Client: What are the sequences?

Consultant: The target is a glutathione peroxidase from Agaricomycetes: MQSSSASSSYTTHYQLRLMAVKDLAESTINDNTIAFFSKSWCPYCKAAKALFKEKYPDTQIKIVELDETEGGDDLQSYLADKTGQRSVPNVFINKKHVGGNDKIQALQKQGELIKLINPKA

The starting binder is a nanobody, numbered sequentially rather than by an antibody scheme: QVQLQESGGGLVQAGGSLRLSCAASGITSDSYVSAWYRQTPGKQRERIAIIFVDGSTKYVDSVKGRFTISRDDAKNTMYLQMNSLIPEDTAVYYCNLNEFTGGDVNDFWGRGTQVTVSS

Backbone model:
Amino acid sequence: MQSSSASSSYTTHYQLRLMAVKDLAESTINDNTIAFFSKSWCPYCKAAKALFKEKYPDTQIKIVELDETEGGDDLQSYLADKTGQRSVPNVFINKKHVGGNDKIQALQKQGELIKLINPKA
Amino acid sequence: QVQLQESGGGLVQAGGSLRLSCAASGITSDSYVSAWYRQTPGKQRERIAIIFVDGSTKYVDSVKGRFTISRDDAKNTMYLQMNSLIPEDTAVYYCNLNEFTGGDVNDFWGRGTQVTVSS
Repeated sequence: MQSSSASSSYTTHYQLRLMAVKDLAESTINDNTIAFFSKSWCPYCKAAKALFKEKYPDTQIKIVELDETEGGDDLQSYLADKTGQRSVPNVFINKKHVGGNDKIQALQKQGELIKLINPKA
Repeated sequence: QVQLQESGGGLVQAGGSLRLSCAASGITSDSYVSAWYRQTPGKQRERIAIIFVDGSTKYVDSVKGRFTISRDDAKNTMYLQMNSLIPEDTAVYYCNLNEFTGGDVNDFWGRGTQVTVSS
């Protein structure tokens, strides 16, 4: 049975989709002060967004809604492999993985979140 | 740990109906969001129906009026009633559950059930 070109084309399209997911994740993390991976209905995501909006309104943030993004479940798996965290919200600040809402709220309460956002040179 | 098992898939003629079930075990929270996704080969999974904690629902346009998501909280089971099936509905259907725990949302997926709609 000789249909290797069809199988090869299918495999190539799947690999291109995975590469697109990786590129989206990495560009979001690398090109923004805050990279915020979210689900649009998630109350913990909303709480962390509200904190950033209130306390750091001038800080560049990119929000990716995994539940509304094409390939969002593959993107979520990519982030889990990268960080060990599959859950949302999944937050990076200045390219460093920080964690979820409870971590963000605790860092703010401790006065440490500003140091992640604006590290001294 | 939450585990999800779909059932009710199979072969059906166009115009027919199927009811998919998703049994969840290991749920520790009374707050979760459930959804049905479907996937054809070579494409990414598409969310087609979602039911929120308050019981409200949303559907993609291609299934509105034909599919109904519901759940039985006493049995921790979610359903997808699929009516007026067309060949374009042929896909693997996945159950998805998002459980609210510890200030985080954790998602879980079933292994999928095949639905095949013949003309």

Client: Where does it sit?

Consultant: Every structure and outcome here is computed, not measured. The nanobody's CDR loops meet the target around Lys39, Trp41, Tyr44, Arg86 to Val88, Asn101 and Asp102. Its framework residues Gln44, Arg45 and Arg47 reach the target's Glu70, Asp73 and Asp67, respectively.

Client: Take the binder mutation Asp104Asn, in CDR3. The aspartate rests against the target's Ser87, near target Asp102.

Consultant: The modelled interface improves. Asn104 hydrogen-bonds to the target's Asp102 and Asn101 backbone, probably replacing charge repulsion with attraction. This becomes the best design so far.

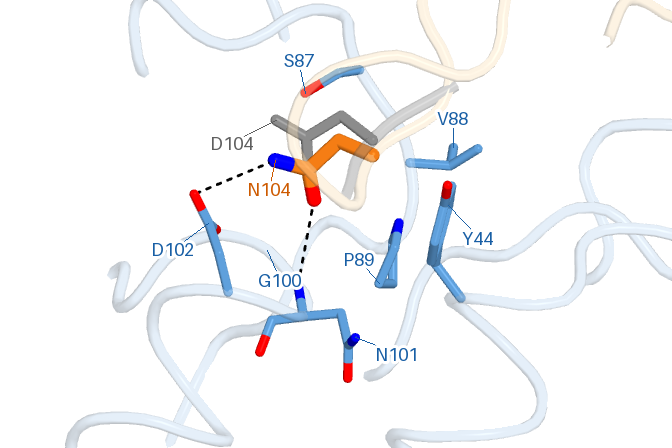
Asp104Asn near target Ser87, Asn101 and Asp102, with the old side chain gray, the new one orange and target residues blue. Each close-up shows one of several predicted models, with close polar atoms joined by dashes; some don't hold up in repeat predictions, and the text doesn't count them.

Client: What about Val33Ile in CDR1, where valine packs against the target's Trp41?

Consultant: Predicted binding is much weaker. Isoleucine still meets Trp41, so the contacts don't explain it; there may be little spare room.

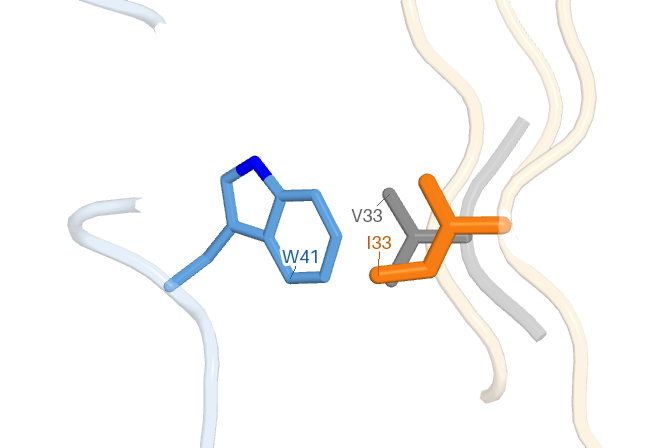
Val33Ile beside target Trp41.

Client: And Asn98Asp, Gly102Arg, Asn104Asp and Val105His, all in CDR3? Asn98 contacts the target's Lys39 and Trp41, Gly102 grazes target Asp102, and Asn104 makes those hydrogen bonds. Val105 lies against target Trp41, Cys42, Tyr44 and Val88, pairing backbones with Val88.

Consultant: The calculation strongly disfavors this variant. Asp98 gains a salt bridge to Lys39, but position 104 loses its hydrogen bonds and His105 keeps only packing against Val88. Those losses plausibly outweigh the gain.

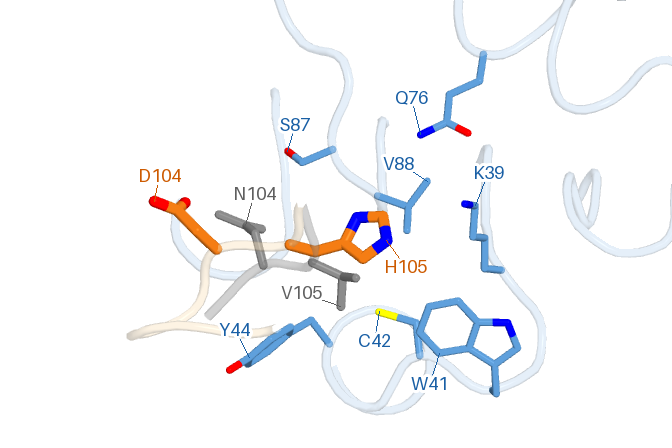
Val105His and Asn104Asp near target Trp41, Tyr44 and Val88.

Client: Suppose Val105Tyr joins Ile50Leu and Gly103Leu. Ile50, in CDR2, brushes the target's Trp41; Gly103 skims its Tyr44, Asn101 and Asp102.

Consultant: That is expected to reduce affinity greatly, and no reliable placement emerges. Tyrosine may overfill valine's niche, though any of these mutations could be responsible.

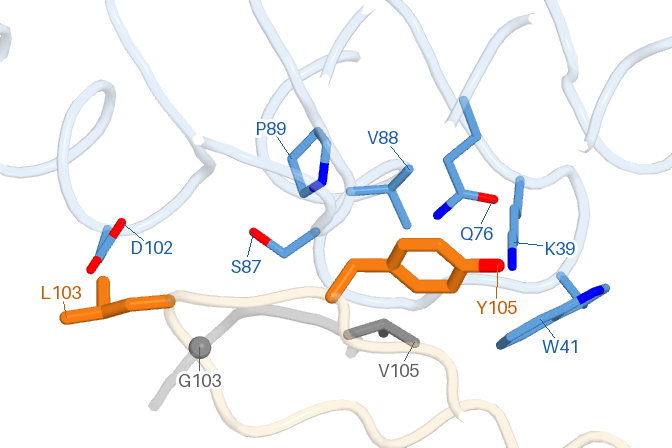
Val105Tyr and Gly103Leu, overlaid on the earlier pose, near target Trp41, Val88 and Asp102.

Client: How about Phe100Ser, Gly102Thr and Gly103Ala? Phe100 covers the target's Trp41, Pro43 and Tyr44, while the glycines hardly make contact.

Consultant: The modelled interface deteriorates sharply, leaving the binding geometry uncertain. Small, polar serine probably covers those rings poorly, but its effect isn't isolated.

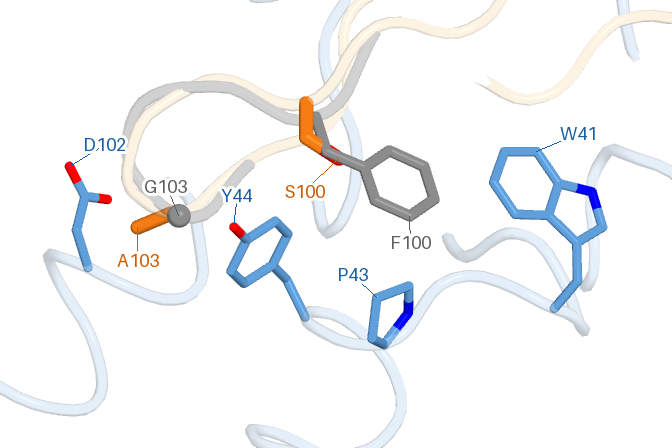
Phe100Ser and Gly103Ala near target Trp41, Pro43, Tyr44 and Asp102.

Client: Consider Asn98Asp, Phe100Leu, Thr101Leu and Gly103Gln. Asn98 hydrogen-bonds to the target's Lys39, Phe100 covers those rings, Thr101 has no lasting contact, and Gly103 only skims the surface.

Consultant: Predicted binding is stronger, making this the best design so far. Asp98 forms a salt bridge with Lys39, while the binder's Asp107 loses its own to that lysine. Leu100 preserves the packing and Leu101 brushes target Tyr44. Gln103 lies against the target's Tyr44 and Asp102 and hydrogen-bonds to its Asn101. Charge pairing and added contact may both contribute.

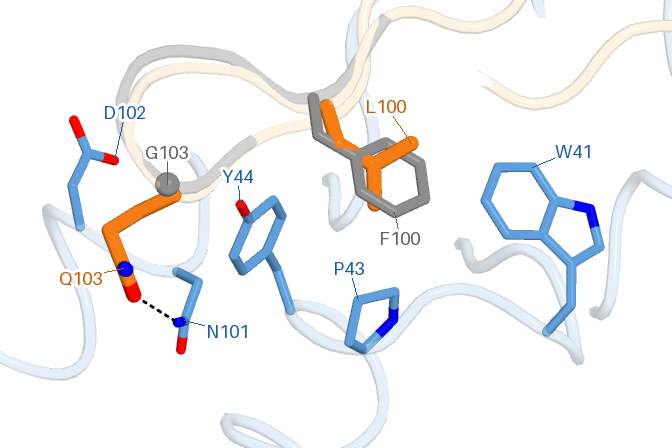
Phe100Leu and Gly103Gln near target Trp41, Pro43, Tyr44, Asn101 and Asp102.

Client: From there, Val33Pro, Asp98Thr and Gly102Ile? Val33 and Asp98 both meet the target's Trp41, Asp98 pairs with its Lys39, and Gly102 is peripheral.

Consultant: The variant is heavily disfavored by the calculation, with no dependable pose. Threonine cannot form the salt bridge, and proline might distort CDR1.

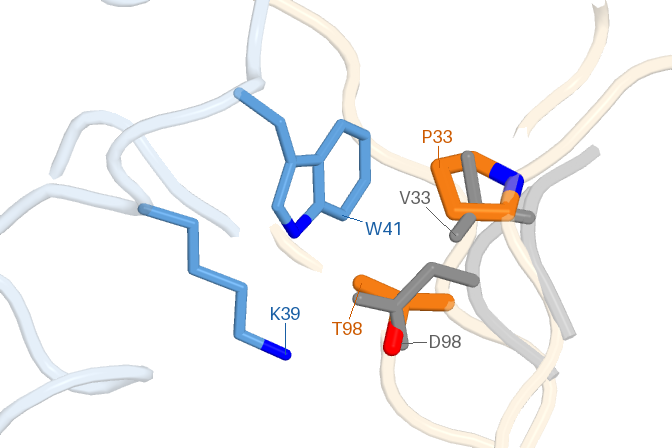
Asp98Thr and Val33Pro, overlaid on the earlier pose, near target Lys39 and Trp41.

Client: What of Ile50Pro, Asp98Leu, Leu100Thr and Asp107Glu? The first three positions border the target's Trp41; Asp98 and Asp107 form salt bridges with its Lys39 and Arg86.

Consultant: Together they are predicted to weaken binding greatly. The pose is unresolved, so I can only suspect lost charge at 98, poorer packing at 100 or a strand disrupted by proline.

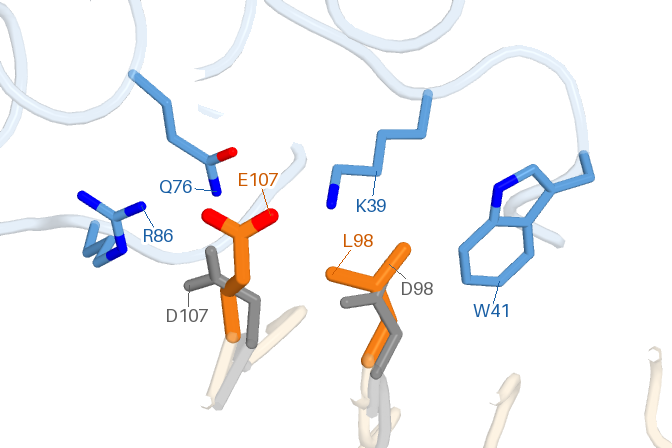
Asp107Glu and Asp98Leu, overlaid on the earlier pose, near target Lys39, Trp41 and Arg86.

Client: And Phe52Val alone? This CDR2 phenylalanine packs against the target's Trp41.

Consultant: The modelled interface deteriorates. Valine still reaches Trp41, but the binder's Asn104 loses its hydrogen bonds, as does its Gly42 backbone to target Arg17. A smaller side chain may let the nanobody shift.

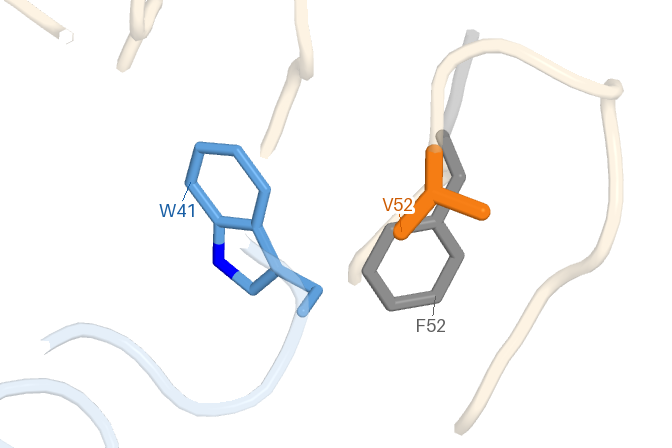
Phe52Val beside target Trp41.

Client: Take Leu100Tyr, Asn104Thr and Asp107Ser. The old residues contact the target's ring cluster, its Asn101 and Asp102, and its Arg86, respectively.

Consultant: Predicted binding is far weaker, without a trustworthy pose. Serine gives up the charge facing Arg86, and threonine may be too short for asparagine's hydrogen bonds.

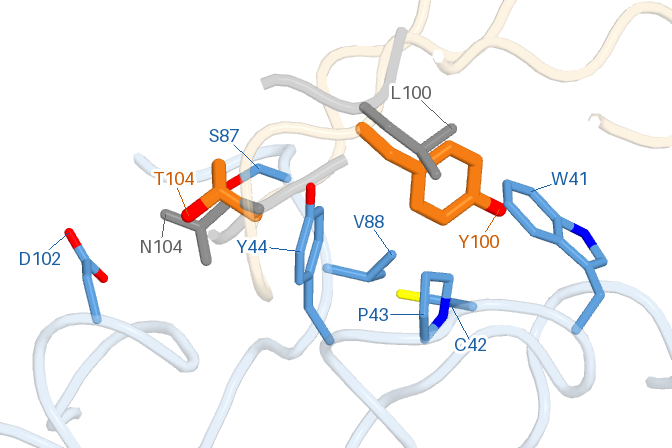
Asn104Thr and Leu100Tyr, overlaid on the earlier pose, near target Trp41, Tyr44 and Asp102.

Client: What does Val33Lys do, replacing the valine against the target's Trp41?

Consultant: It is expected to reduce affinity substantially. Lysine still touches Trp41, but framework contacts with the target's Arg17, Gly71 and Asp73 disappear. As with isoleucine, extra size may be the problem.

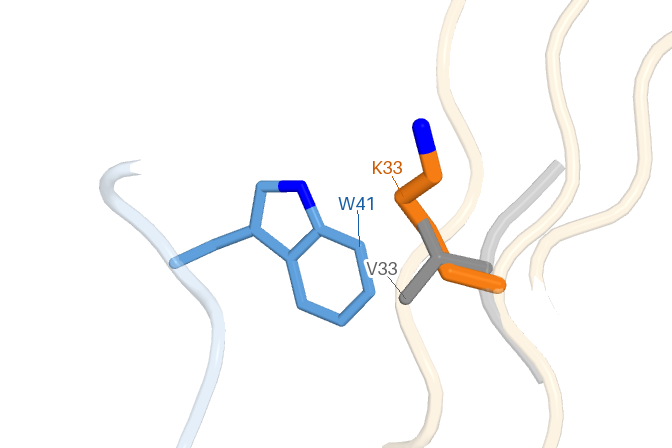
Val33Lys beside target Trp41.

Client: And Asp98Thr by itself, where aspartate meets the target's Lys39 and Trp41?

Consultant: The modelled interface deteriorates markedly. Threonine keeps Trp41 contact but loses the salt bridge. The binder's Asp107 picks up Lys39, while its Leu100 and Val105 lose packing on target Tyr44 and Val88. Asp98 may help position the whole loop.

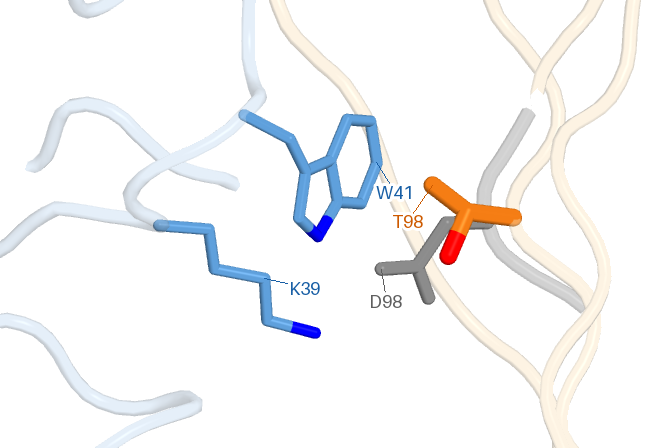
Asp98Thr beside target Lys39 and Trp41.

Client: What about Asp98Phe at that same spot?

Consultant: The calculation strongly disfavors it and finds no convincing pose. A bulky, nonpolar ring presumably makes a poor partner for the target's Lys39.

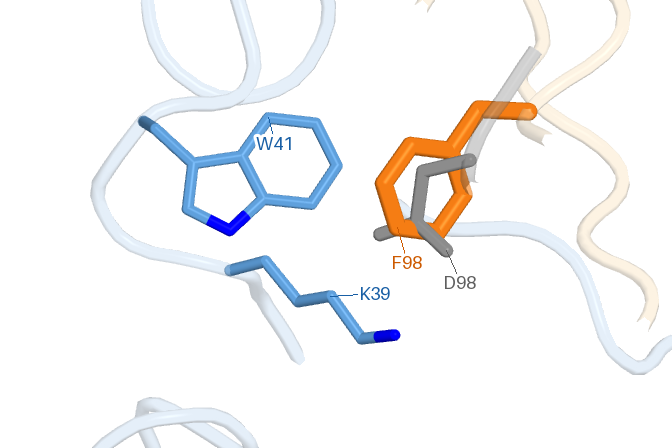
Asp98Phe beside target Lys39 and Trp41.

Client: Consider Ser34Leu, Gly102Gln and Asn106Tyr. Ser34, in CDR1, makes no consistent contact; Gly102 and Asn106 just graze the target's Asp102 and Ser87.

Consultant: This is expected to enhance affinity and becomes the best design so far. Tyr106 packs against Ser87, while Leu34 and Gln102 add little direct contact. The added packing may help, though credit can't be separated. The gain comes despite the binder's Arg45 nearing the like-charged target Arg86.

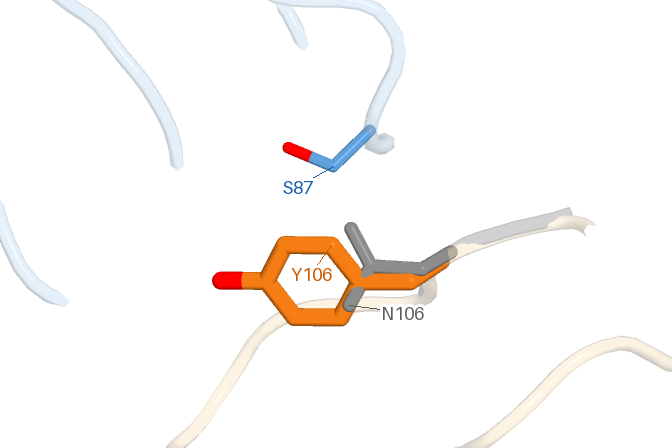
Asn106Tyr beside target Ser87.

Client: And Phe52Ile, Leu100Phe, Leu101Arg and Tyr106Thr? Phe52 meets the target's Trp41, Leu100 its ring cluster and Tyr106 its Ser87; Leu101 brushes target Tyr44.

Consultant: Predicted binding is weaker. The new residues keep those partners, except Arg101, but the binder's Gln103 and Val105 lose packing on target Asn101 and Val88. Losing the ring at 52 may matter, as with valine.

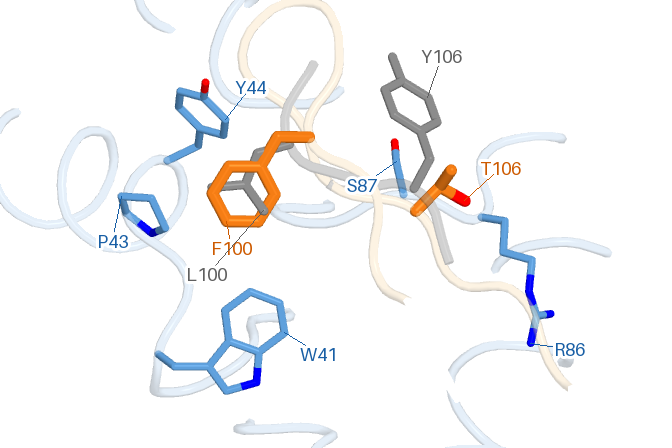
Leu100Phe and Tyr106Thr near target Trp41, Pro43, Tyr44 and Ser87.

Client: How about Leu100Ala, Gln102Asn and Asp107Asn? Leu100 covers the target's rings, Gln102 grazes target Asp102, and Asp107 pairs with target Arg86.

Consultant: These are predicted to weaken binding considerably. Alanine still touches the rings, but Asn107 makes no salt bridge, and the binder's Asn104 loses its hydrogen bond to target Asp102. Lost charge and reduced nonpolar coverage are both plausible causes.

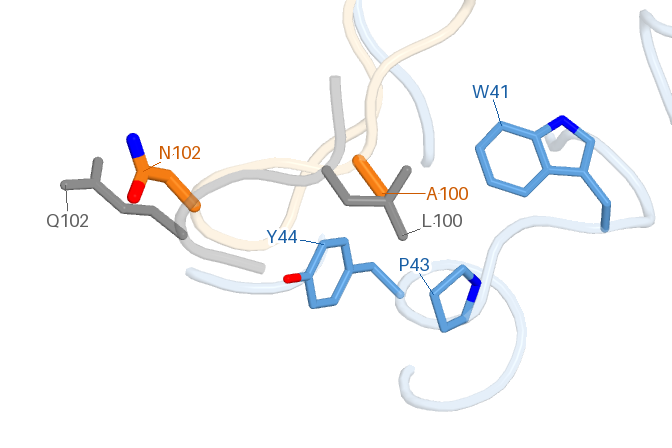
Leu100Ala and Gln102Asn near target Trp41, Pro43 and Tyr44.

Client: Which design comes out best overall?

Consultant: The one carrying Ser34Leu, Asn98Asp, Phe100Leu, Thr101Leu, Gly102Gln, Gly103Gln, Asp104Asn and Asn106Tyr. Its modelled pose is confident, and predicted binding is far stronger than at the start.

Its sequence is: QVQLQESGGGLVQAGGSLRLSCAASGITSDSYVLAWYRQTPGKQRERIAIIFVDGSTKYVDSVKGRFTISRDDAKNTMYLQMNSLIPEDTAVYYCNLDELLQQNVYDFWGRGTQVTVSS

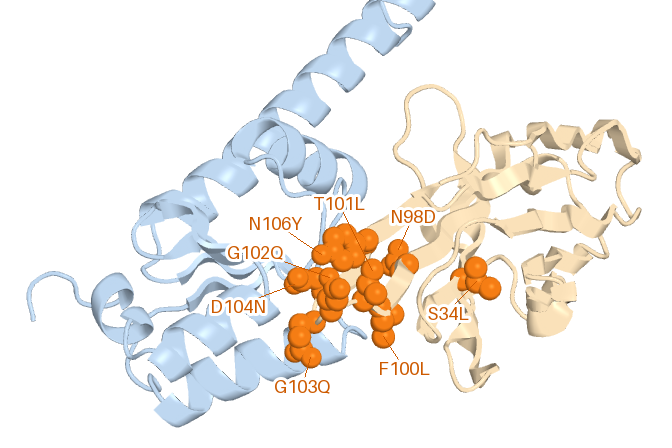
The final complex, with the target pale blue, the binder pale orange and side chains differing from the start as orange spheres.

Client: So what does this target want from a binder?

Consultant: The predictions favor snug, nonpolar packing around the target's Trp41, from the binder's Val33, Phe52, Leu100 and Val105, with Val105 also pairing backbones with target Val88. They favor aspartates at 98 and 107, facing the target's Lys39 and Arg86, and neutral amides at 103 and 104 for its Asn101 and Asp102. Tyr106 against target Ser87 may help, and framework Arg45 and Arg47 supply salt bridges to target Asp73 and Asp67.

They disfavor enlarging Val33, shrinking Phe52, putting threonine or phenylalanine at 98, and a negative charge at 104. Small residues at 100, bulky rings at 105 and neutral residues at 107 also look unfavorable, though that evidence comes only from combined mutations.